The target is an HTH LytTR-type domain-containing protein from Paenibacillus.

Target sequence: MELLGVRVENGKPVGDFDTFSIDDLYFAEAFRPKANHILPLFHTRKGTFTVLTTLDEHYEAFKKYECIKLLDSSVFANIENIEYAKQDGRGAIVYFKDYPKPVYVSRDKKKYIRHLMTKSLL

Starting minibinder: RILEVRSYENVPPPDDPRVIKAARLITVEGRILYLTYDEYGIGSLYDEDGRPYPSDMPIVVVN

Co-folded model of the target and the binder:
């Protein structure tokens, strides 16, 4: 099962239609390409995409997959692609395998990534 | 709810200068739809007659 999106570069929809899987997903966030318009932005190993409809509609459709977790009010991620997490205030920051952008995790969502928290004991 | 499509094909965008990308979709039921994106990344769906189609569903390609 794959999502259909348009590639986004430098905050602009510039690319061709392409598909990506949930397995390709690092995280999805809301972004605002212009005033009063909020669109989903999917960060994947195949690139960055926007998709039809809202981030919330996608979360509701895909939350049935155990790997899909809401990490913040406007961010969901594929936690299988997280390499490790570090404490950050009351929340955390997660770092993905082979992807430079980290994501903040709110305090009440830390339960989803507790097994990935960095420890010196292993 | 999701919109399941079995195939898509890039097509020339319509004569609307704000639309930069278009695709023809074939749903799993065999319906033909057109998906357009404007310069801001706002998407819209149309049926084969050019009438607006509900655009409130994630689009999933199934093989």
């Amino acid at each position: 099962m794959e999502l259909l999106g348009v590639r986004v570069e430098n905050g602009k929809p510039v690319g061709d239609f392409d598909t990506f899987s949930i397995d390709d997903l690092y995280f999805a966030e809301a972004f605002r390409p212009k005033a009063n318009h909020i669109l989903p932005l999917f960060h994947t190993r195949k690139g960055t995409f926007t998709v039809l409809t809202t981030l919330d509609e996608h979360y509701e459709a895909f939350k049935k997959y155990e790997c899909i977790k809401l990490l913040d009010s406007s961010v969901f991620a594929n936690i299988e692609n997280i390499e490790y997490a570090k404490q950050d205030g009351r929340g955390a920051i997660v770092y993905f395998k082979d992807y430079p952008k980290p994501v903040y995790v709110s305090r009440d969502k830390k339960k989803y990534i507790r097994h990935l928290m960095t420890k010196s004991l292993l | 709810r999701i919109l399941e499509v079995r195939s898509y094909e890039n097509v020339p965008p319509p004569d609307d200068p704000r639309v930069i990308k278009a695709a023809r979709l074939i749903t799993v039921e065999g319906r033909i739809l057109y998906l357009t994106y404007d310069e801001y990344g706002i998407g819209s769906l149309y049926d084969e007659d050019g009438r607006p189609y509900p655009s409130d569903m994630p689009i999933v390609v199934v093989n």

All structures and binding outcomes here are computed, not measured, with each edit judged by its predicted interface.

## Round 1

What do Y40P and I59A do together? The binder's Tyr40 rests on target Lys34, while its Ile59 contacts target Leu4 and Leu52 and pairs backbones with Leu4.

Prediction: Computed binding goes down, so the starting sequence remains the working design. Pro40 only grazes target His37, and Ala59 shifts to target His58 and Phe62. Lost hydrophobic packing may be responsible, though neither edit is tested alone.

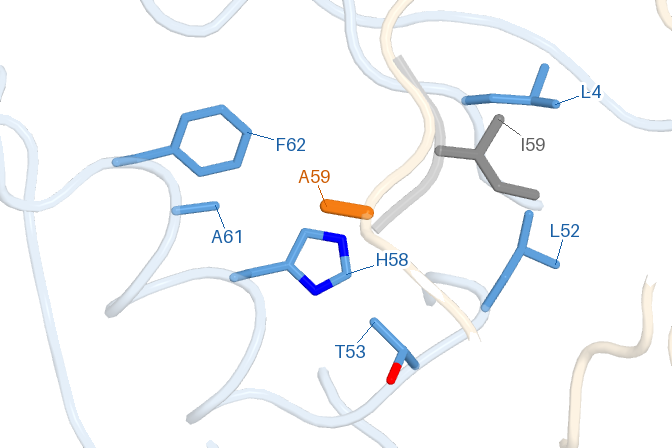
I59A, with the old side chain gray, the new one orange, and target residues including Leu4, Leu52, His58 and Phe62 blue. These views use one predicted model apiece and draw its polar contacts as dashes; the text counts only contacts that most of the models share.

## Round 2

What if Y40P comes with G41L? The binder's loop residue Tyr40 meets target Lys34, and neighboring Gly41 hardly reaches target Pro13, Leu39 and Thr50.

Prediction: The design ranks about the same. Pro40 keeps the Lys34 contact, and Leu41 settles against target Pro13 and Leu39. Binder Ile42 loses Leu39, suggesting an even trade.

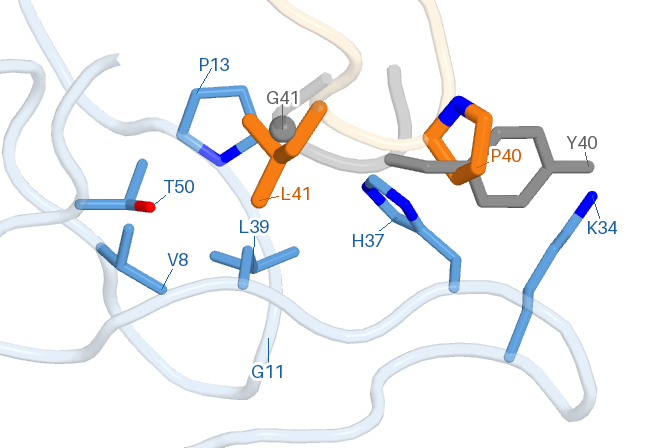
Y40P and G41L near target Pro13, Lys34 and Leu39.

## Round 3

Does D56E matter, in a binder loop where Asp56 just brushes target Thr53 and Glu57?

Prediction: Computed binding holds steady. Glu56 is longer but carries the same charge and remains just as peripheral.

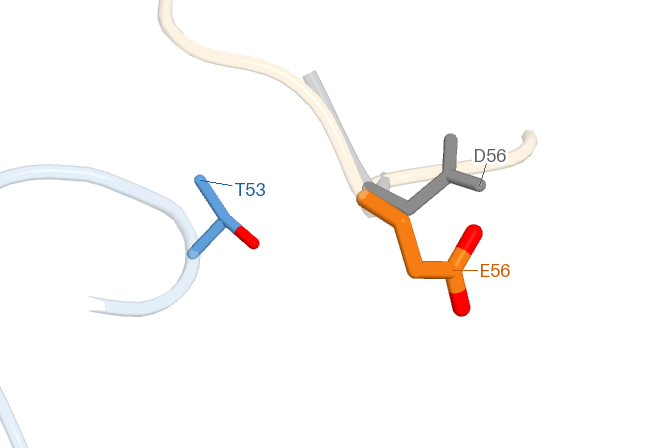
D56E beside target Thr53.

## Round 4

How do L35Y and Y37P fare in the binder's third strand? Leu35 touches target Phe17 and Leu52. Tyr37 lies against target Val6, Phe17, Thr50 and Val51 and hydrogen-bonds to the Leu52 backbone.

Prediction: The pair is predicted to be harmless. Pro37 retains only Val6 and Phe17, but Tyr35 takes over the hydrogen bond to Leu52, which may compensate.

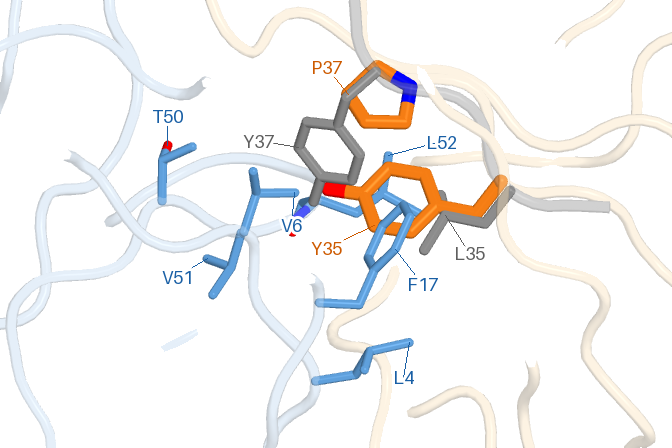
L35Y and Y37P with target Val6, Phe17 and Leu52.

## Round 5

What follows from A23K, where Ala23 of the binder's second strand sits against target Phe17?

Prediction: Predicted affinity is lower. Lys23 still touches Phe17, but binder Tyr8 loses that ring and binder Tyr37 loses target Val51. A long, charged side chain probably disturbs the packing around this aromatic residue.

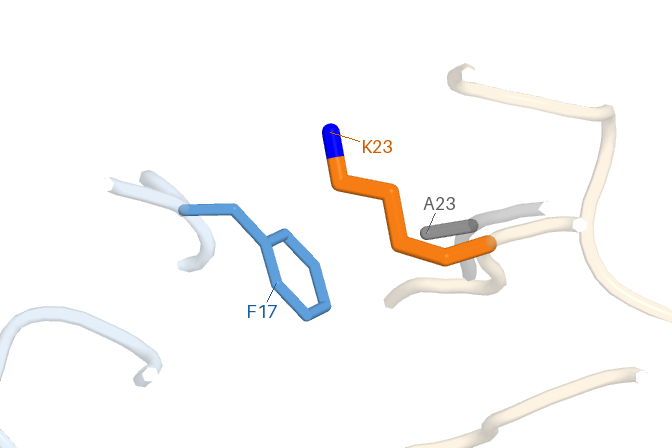
A23K beside target Phe17.

## Round 6

What does G41Q do in the binder's fourth strand, where glycine makes only glancing contact with target Pro13, Leu39 and Thr50?

Prediction: Little changes in the ranking. Gln41 reaches target Lys12 and Pro13 and forms a backbone hydrogen bond with target His37. Binder Tyr37 and Ile42 lose target Val51 and Leu39 respectively, perhaps offsetting the gains.

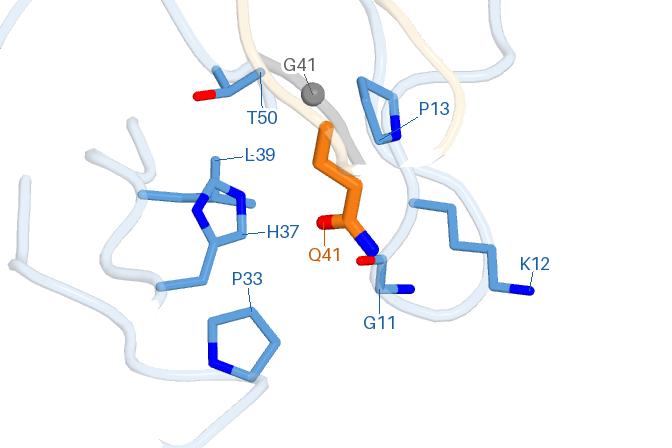
G41Q among target Lys12, Pro13, His37 and Leu39.

## Round 7

How does the binder respond to A23Y with I42V? Its Ala23 meets target Phe17, and its Ile42 meets target His37 and Leu39.

Prediction: It is a poorer predicted binder. Val42 keeps the same partners and Tyr23 hydrogen-bonds to the backbone of target Gly15, but binder Lys21, Leu35 and Tyr37 all lose Phe17. Crowding by the tyrosine is plausible, although I42V could contribute.

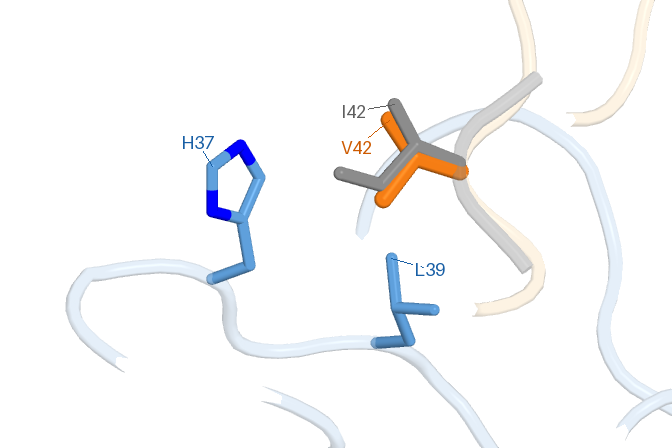
I42V with target His37 and Leu39.

## Round 8

What happens when Y40Q replaces the binder ring that leans on target Lys34?

Prediction: Predicted affinity is essentially unchanged. Gln40 contacts target His37 instead, and binder Lys21 gains a hydrogen bond to the backbone of target Val14. This loop apparently does not need an aromatic ring.

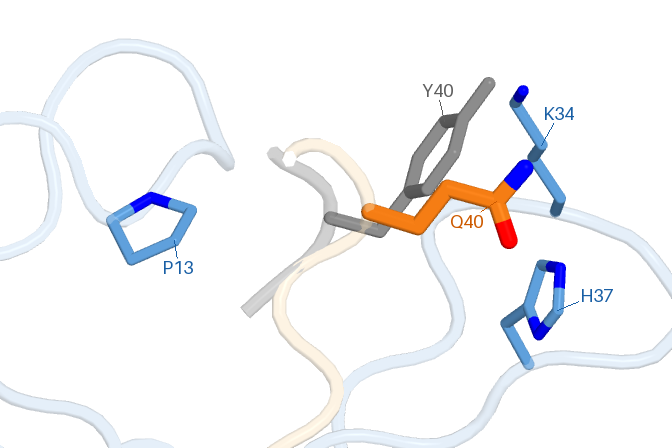
Y40Q near target Pro13, Lys34 and His37.

## Round 9

What about Y37W with D38L? Binder Tyr37 covers target Val6, Phe17, Thr50 and Val51 and bonds to the Leu52 backbone, while binder Asp38 skims target Pro13.

Prediction: The design ranks level with the working design. Trp37 keeps the packing and lies against Leu52 without the hydrogen bond, so that bond seems dispensable. Leu38 finds no lasting partner.

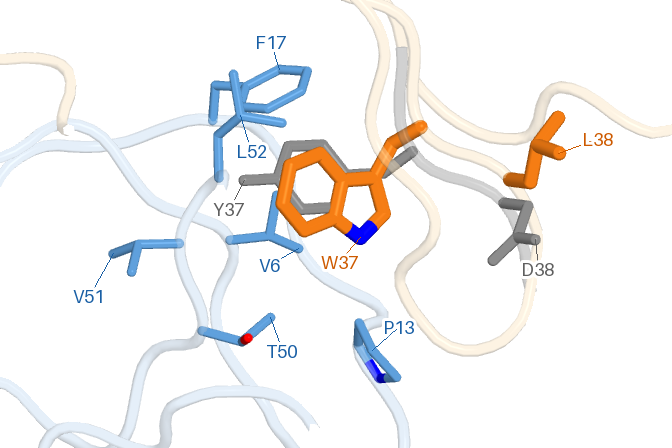
Y37W and D38L with target Val6, Pro13, Phe17 and Leu52.

## Round 10

Does R18K register, at a binder loop position with no consistent target contact?

Prediction: The edit is predicted to be harmless. Lys18 preserves the positive charge and likewise makes no stable contact.

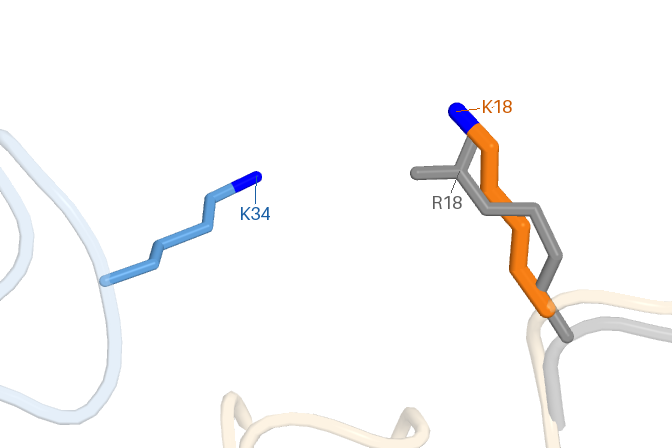
R18K with target Lys34.

## Round 11

What comes of G41M and I59M? Binder Gly41 scarcely meets target Pro13, Leu39 and Thr50. Binder Ile59 touches target Leu4 and Leu52, with a backbone hydrogen bond to Leu4.

Prediction: Computed binding stays about where it was. Met41 spreads across a target patch including Val8, Pro13, Phe31 and Leu39. Met59 leaves its old partners for target His58, Ala61 and Phe62. A gain at one site may mask a loss at the other.

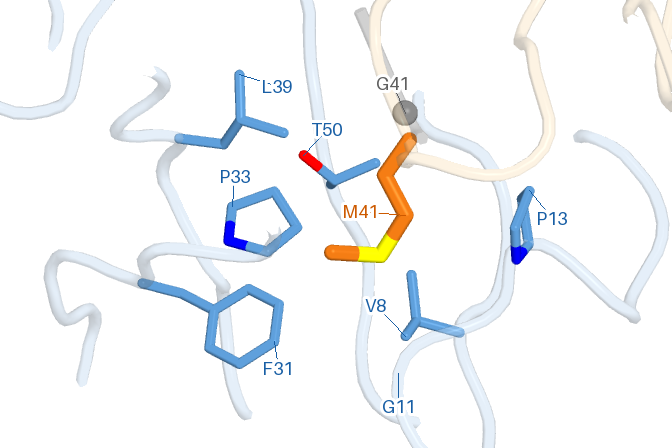
G41M among target Val8, Pro13, Phe31, Pro33 and Leu39.

## Round 12

How do I20A and A23P affect the binder's second strand, where Ile20 contacts target Pro13 and Ala23 contacts target Phe17?

Prediction: Together they are predicted to be harmful. Ala20 loses touch with the target, Pro23 stays on Phe17, and binder Tyr37 moves its hydrogen bond from target Leu52 to Gly15. Proline lacks a backbone NH and may distort the strand, but the two edits cannot be separated.

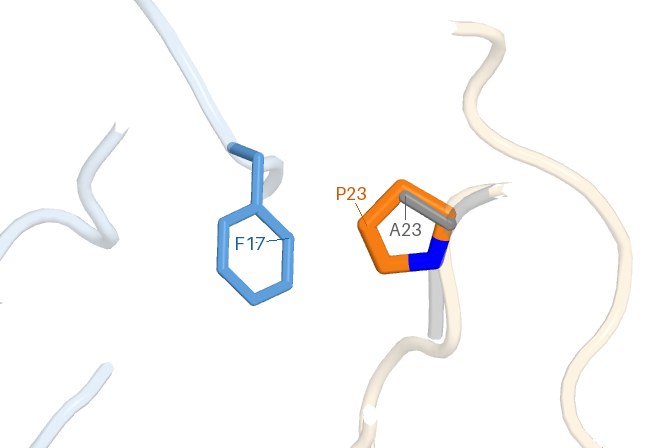
A23P beside target Phe17.

## Round 13

What is the effect of A23Q with P58L? Binder Ala23 faces target Phe17, and the binder's loop residue Pro58 nestles among target Thr53, Glu57, His58 and Phe62.

Prediction: Predicted affinity is far lower. Leu58 only skirts target Leu52, Thr53 and Glu57. Gln23 touches Phe17, but binder Tyr8 and Leu35 lose it, and binder Leu45 loses target Leu52. Disturbing two regions at once may explain the size of the drop.

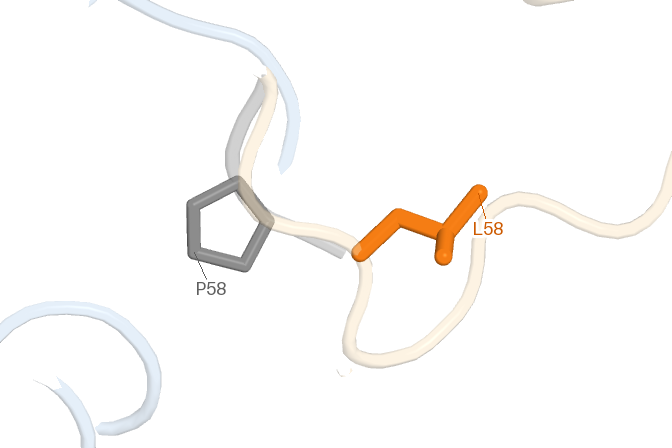
P58L, with the old binder overlaid on the new pose and no target residue close enough to draw.

## Round 14

Where do N10D and D56N lead? Asn10, in the binder's first strand, rests on target Phe17, while binder Asp56 lightly touches target Thr53 and Glu57.

Prediction: Computed binding goes up, and both edits enter the working design, its first change so far. Asp10 now only grazes Phe17, and Asn56 remains marginal. The contacts do not explain the gain, and neither edit can be credited alone.

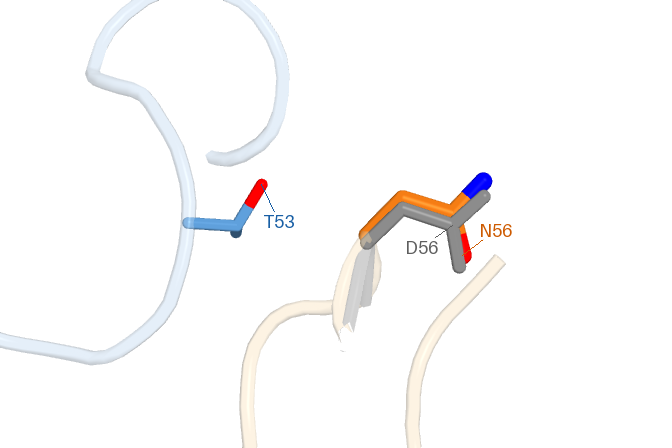
D56N beside target Thr53.

## Round 15

What does I20E change, given that binder Ile20 lies against target Val14 in the new working design?

Prediction: The ranking hardly moves. Glu20 keeps the Val14 contact, possibly through the nonpolar stretch of its side chain, and binder Lys21 joins it there.

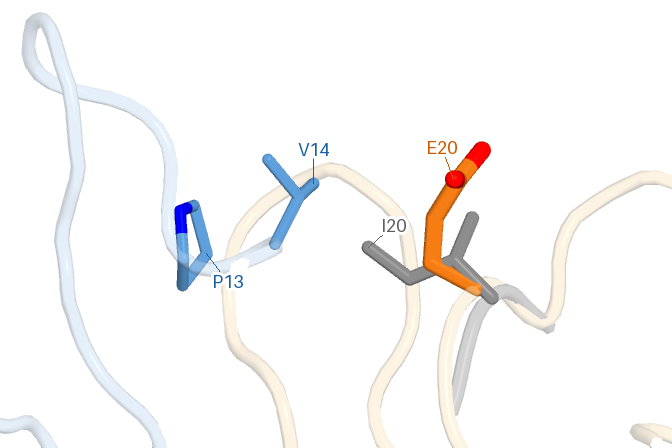
I20E near target Pro13 and Val14.

## Round 16

How does G43Q play out in the binder's fourth strand, where Gly43 is just within reach of target Leu52?

Prediction: This is a better predicted binder, and it becomes the working design. Gln43 hydrogen-bonds to the backbone of target Thr50 and lies along target Val51 and Leu52. Glutamine probably bridges a gap that glycine leaves open, outweighing the contacts that binder Lys21 and Tyr37 lose.

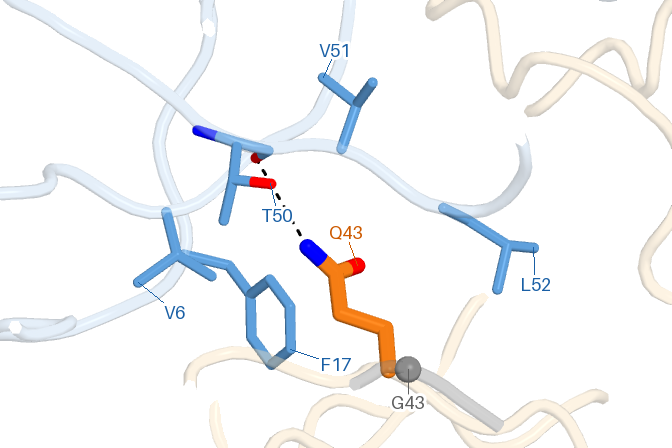
G43Q with target Thr50, Val51 and Leu52.

## Round 17

Does S55A make a difference where the binder's loop serine touches target Leu52?

Prediction: Predicted affinity is similar. Ala55 maintains the contact, suggesting that the hydroxyl adds little.

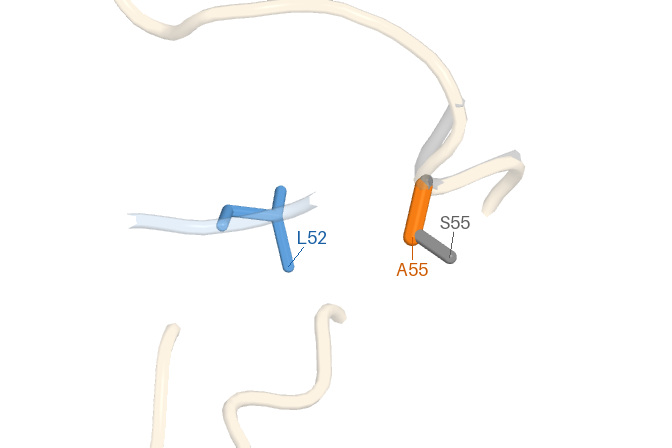
S55A beside target Leu52.

## Round 18

What results from Y37I with E39Q? Binder Tyr37 now contacts target Val6, Pro13 and Phe17 and hydrogen-bonds to the Gly15 backbone, while binder Glu39 brushes Pro13.

Prediction: The pair ranks about the same. Ile37 preserves the packing without the hydrogen bond, and Gln39 stays at the fringe. Binder Ile59 also loses its backbone bond to target Leu4. Nonpolar contact seems to be what matters at position 37.

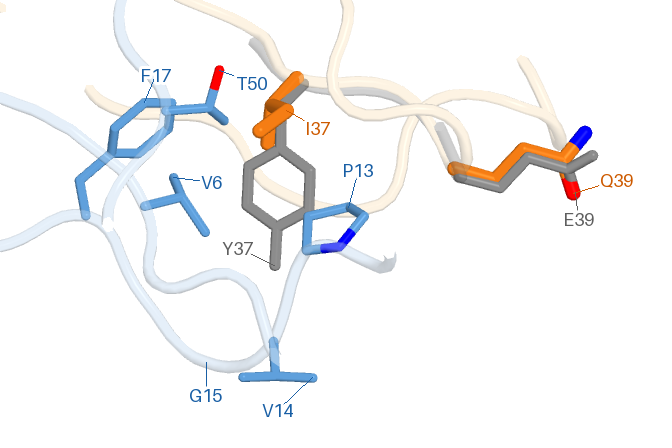
Y37I and E39Q with target Val6, Pro13, Gly15 and Phe17.

## Round 19

What does E39I do in the binder loop where glutamate faintly contacts target Pro13?

Prediction: Computed binding is about unchanged. Ile39 engages Pro13 no more closely, so this position seems indifferent to charge.

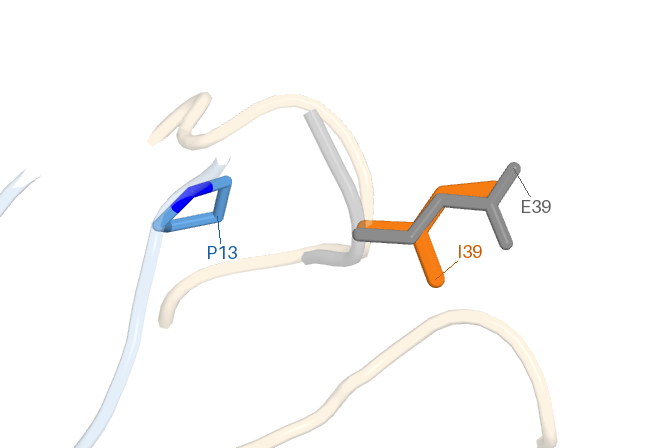
E39I beside target Pro13.

## The resulting design

The best design carries N10D, D56N and G43Q. It ranks far better than the start, and its interface is predicted with confidence.

Final sequence: RILEVRSYEDVPPPDDPRVIKAARLITVEGRILYLTYDEYGIQSLYDEDGRPYPSNMPIVVVN

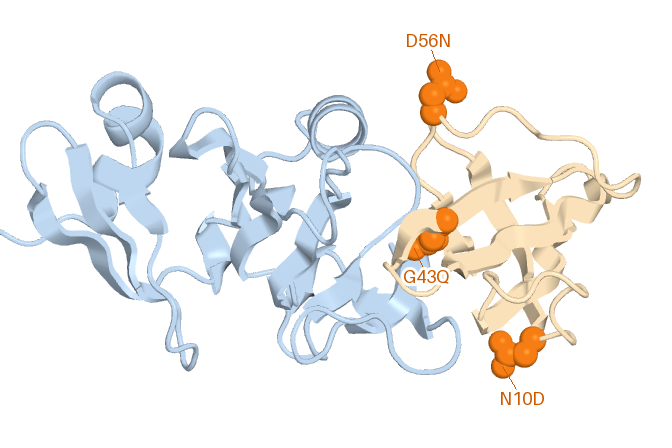
The final complex, with the target pale blue, the binder pale orange, and the side chains changed by N10D, G43Q and D56N as orange spheres.

## What does this target want from a binder?

The predictions favor a largely nonpolar sheet face over target Leu4, Val6, Phe17 and Leu52, supplied by binder Tyr8, Ala23, Leu35, Tyr37 and Leu45. Binder Ile59 and Val61 pair backbones with target Leu4 and Glu2, binder Pro58 fits against a target helix, and binder Lys21 forms a salt bridge with target Asp16.

On the binder, they favor glutamine at 43, which offers both packing and a hydrogen bond to the target backbone. They also favor Asp10 together with Asn56, even though Asp10 ends up near the like charge of target Asp16. Binder position 37 accepts several nonpolar side chains in the pairs tried, and positions 18, 39, 41 and 55 tolerate change without predicted benefit, even where contacts are added.

Binder position 23 appears best kept as alanine: every design replacing it ranks worse, though only lysine is tested alone. On the weaker evidence of paired edits, the predictions also argue against replacing Pro58 or shrinking Ile59. Above all, they disfavor added bulk that displaces the binder's other side chains from target Phe17.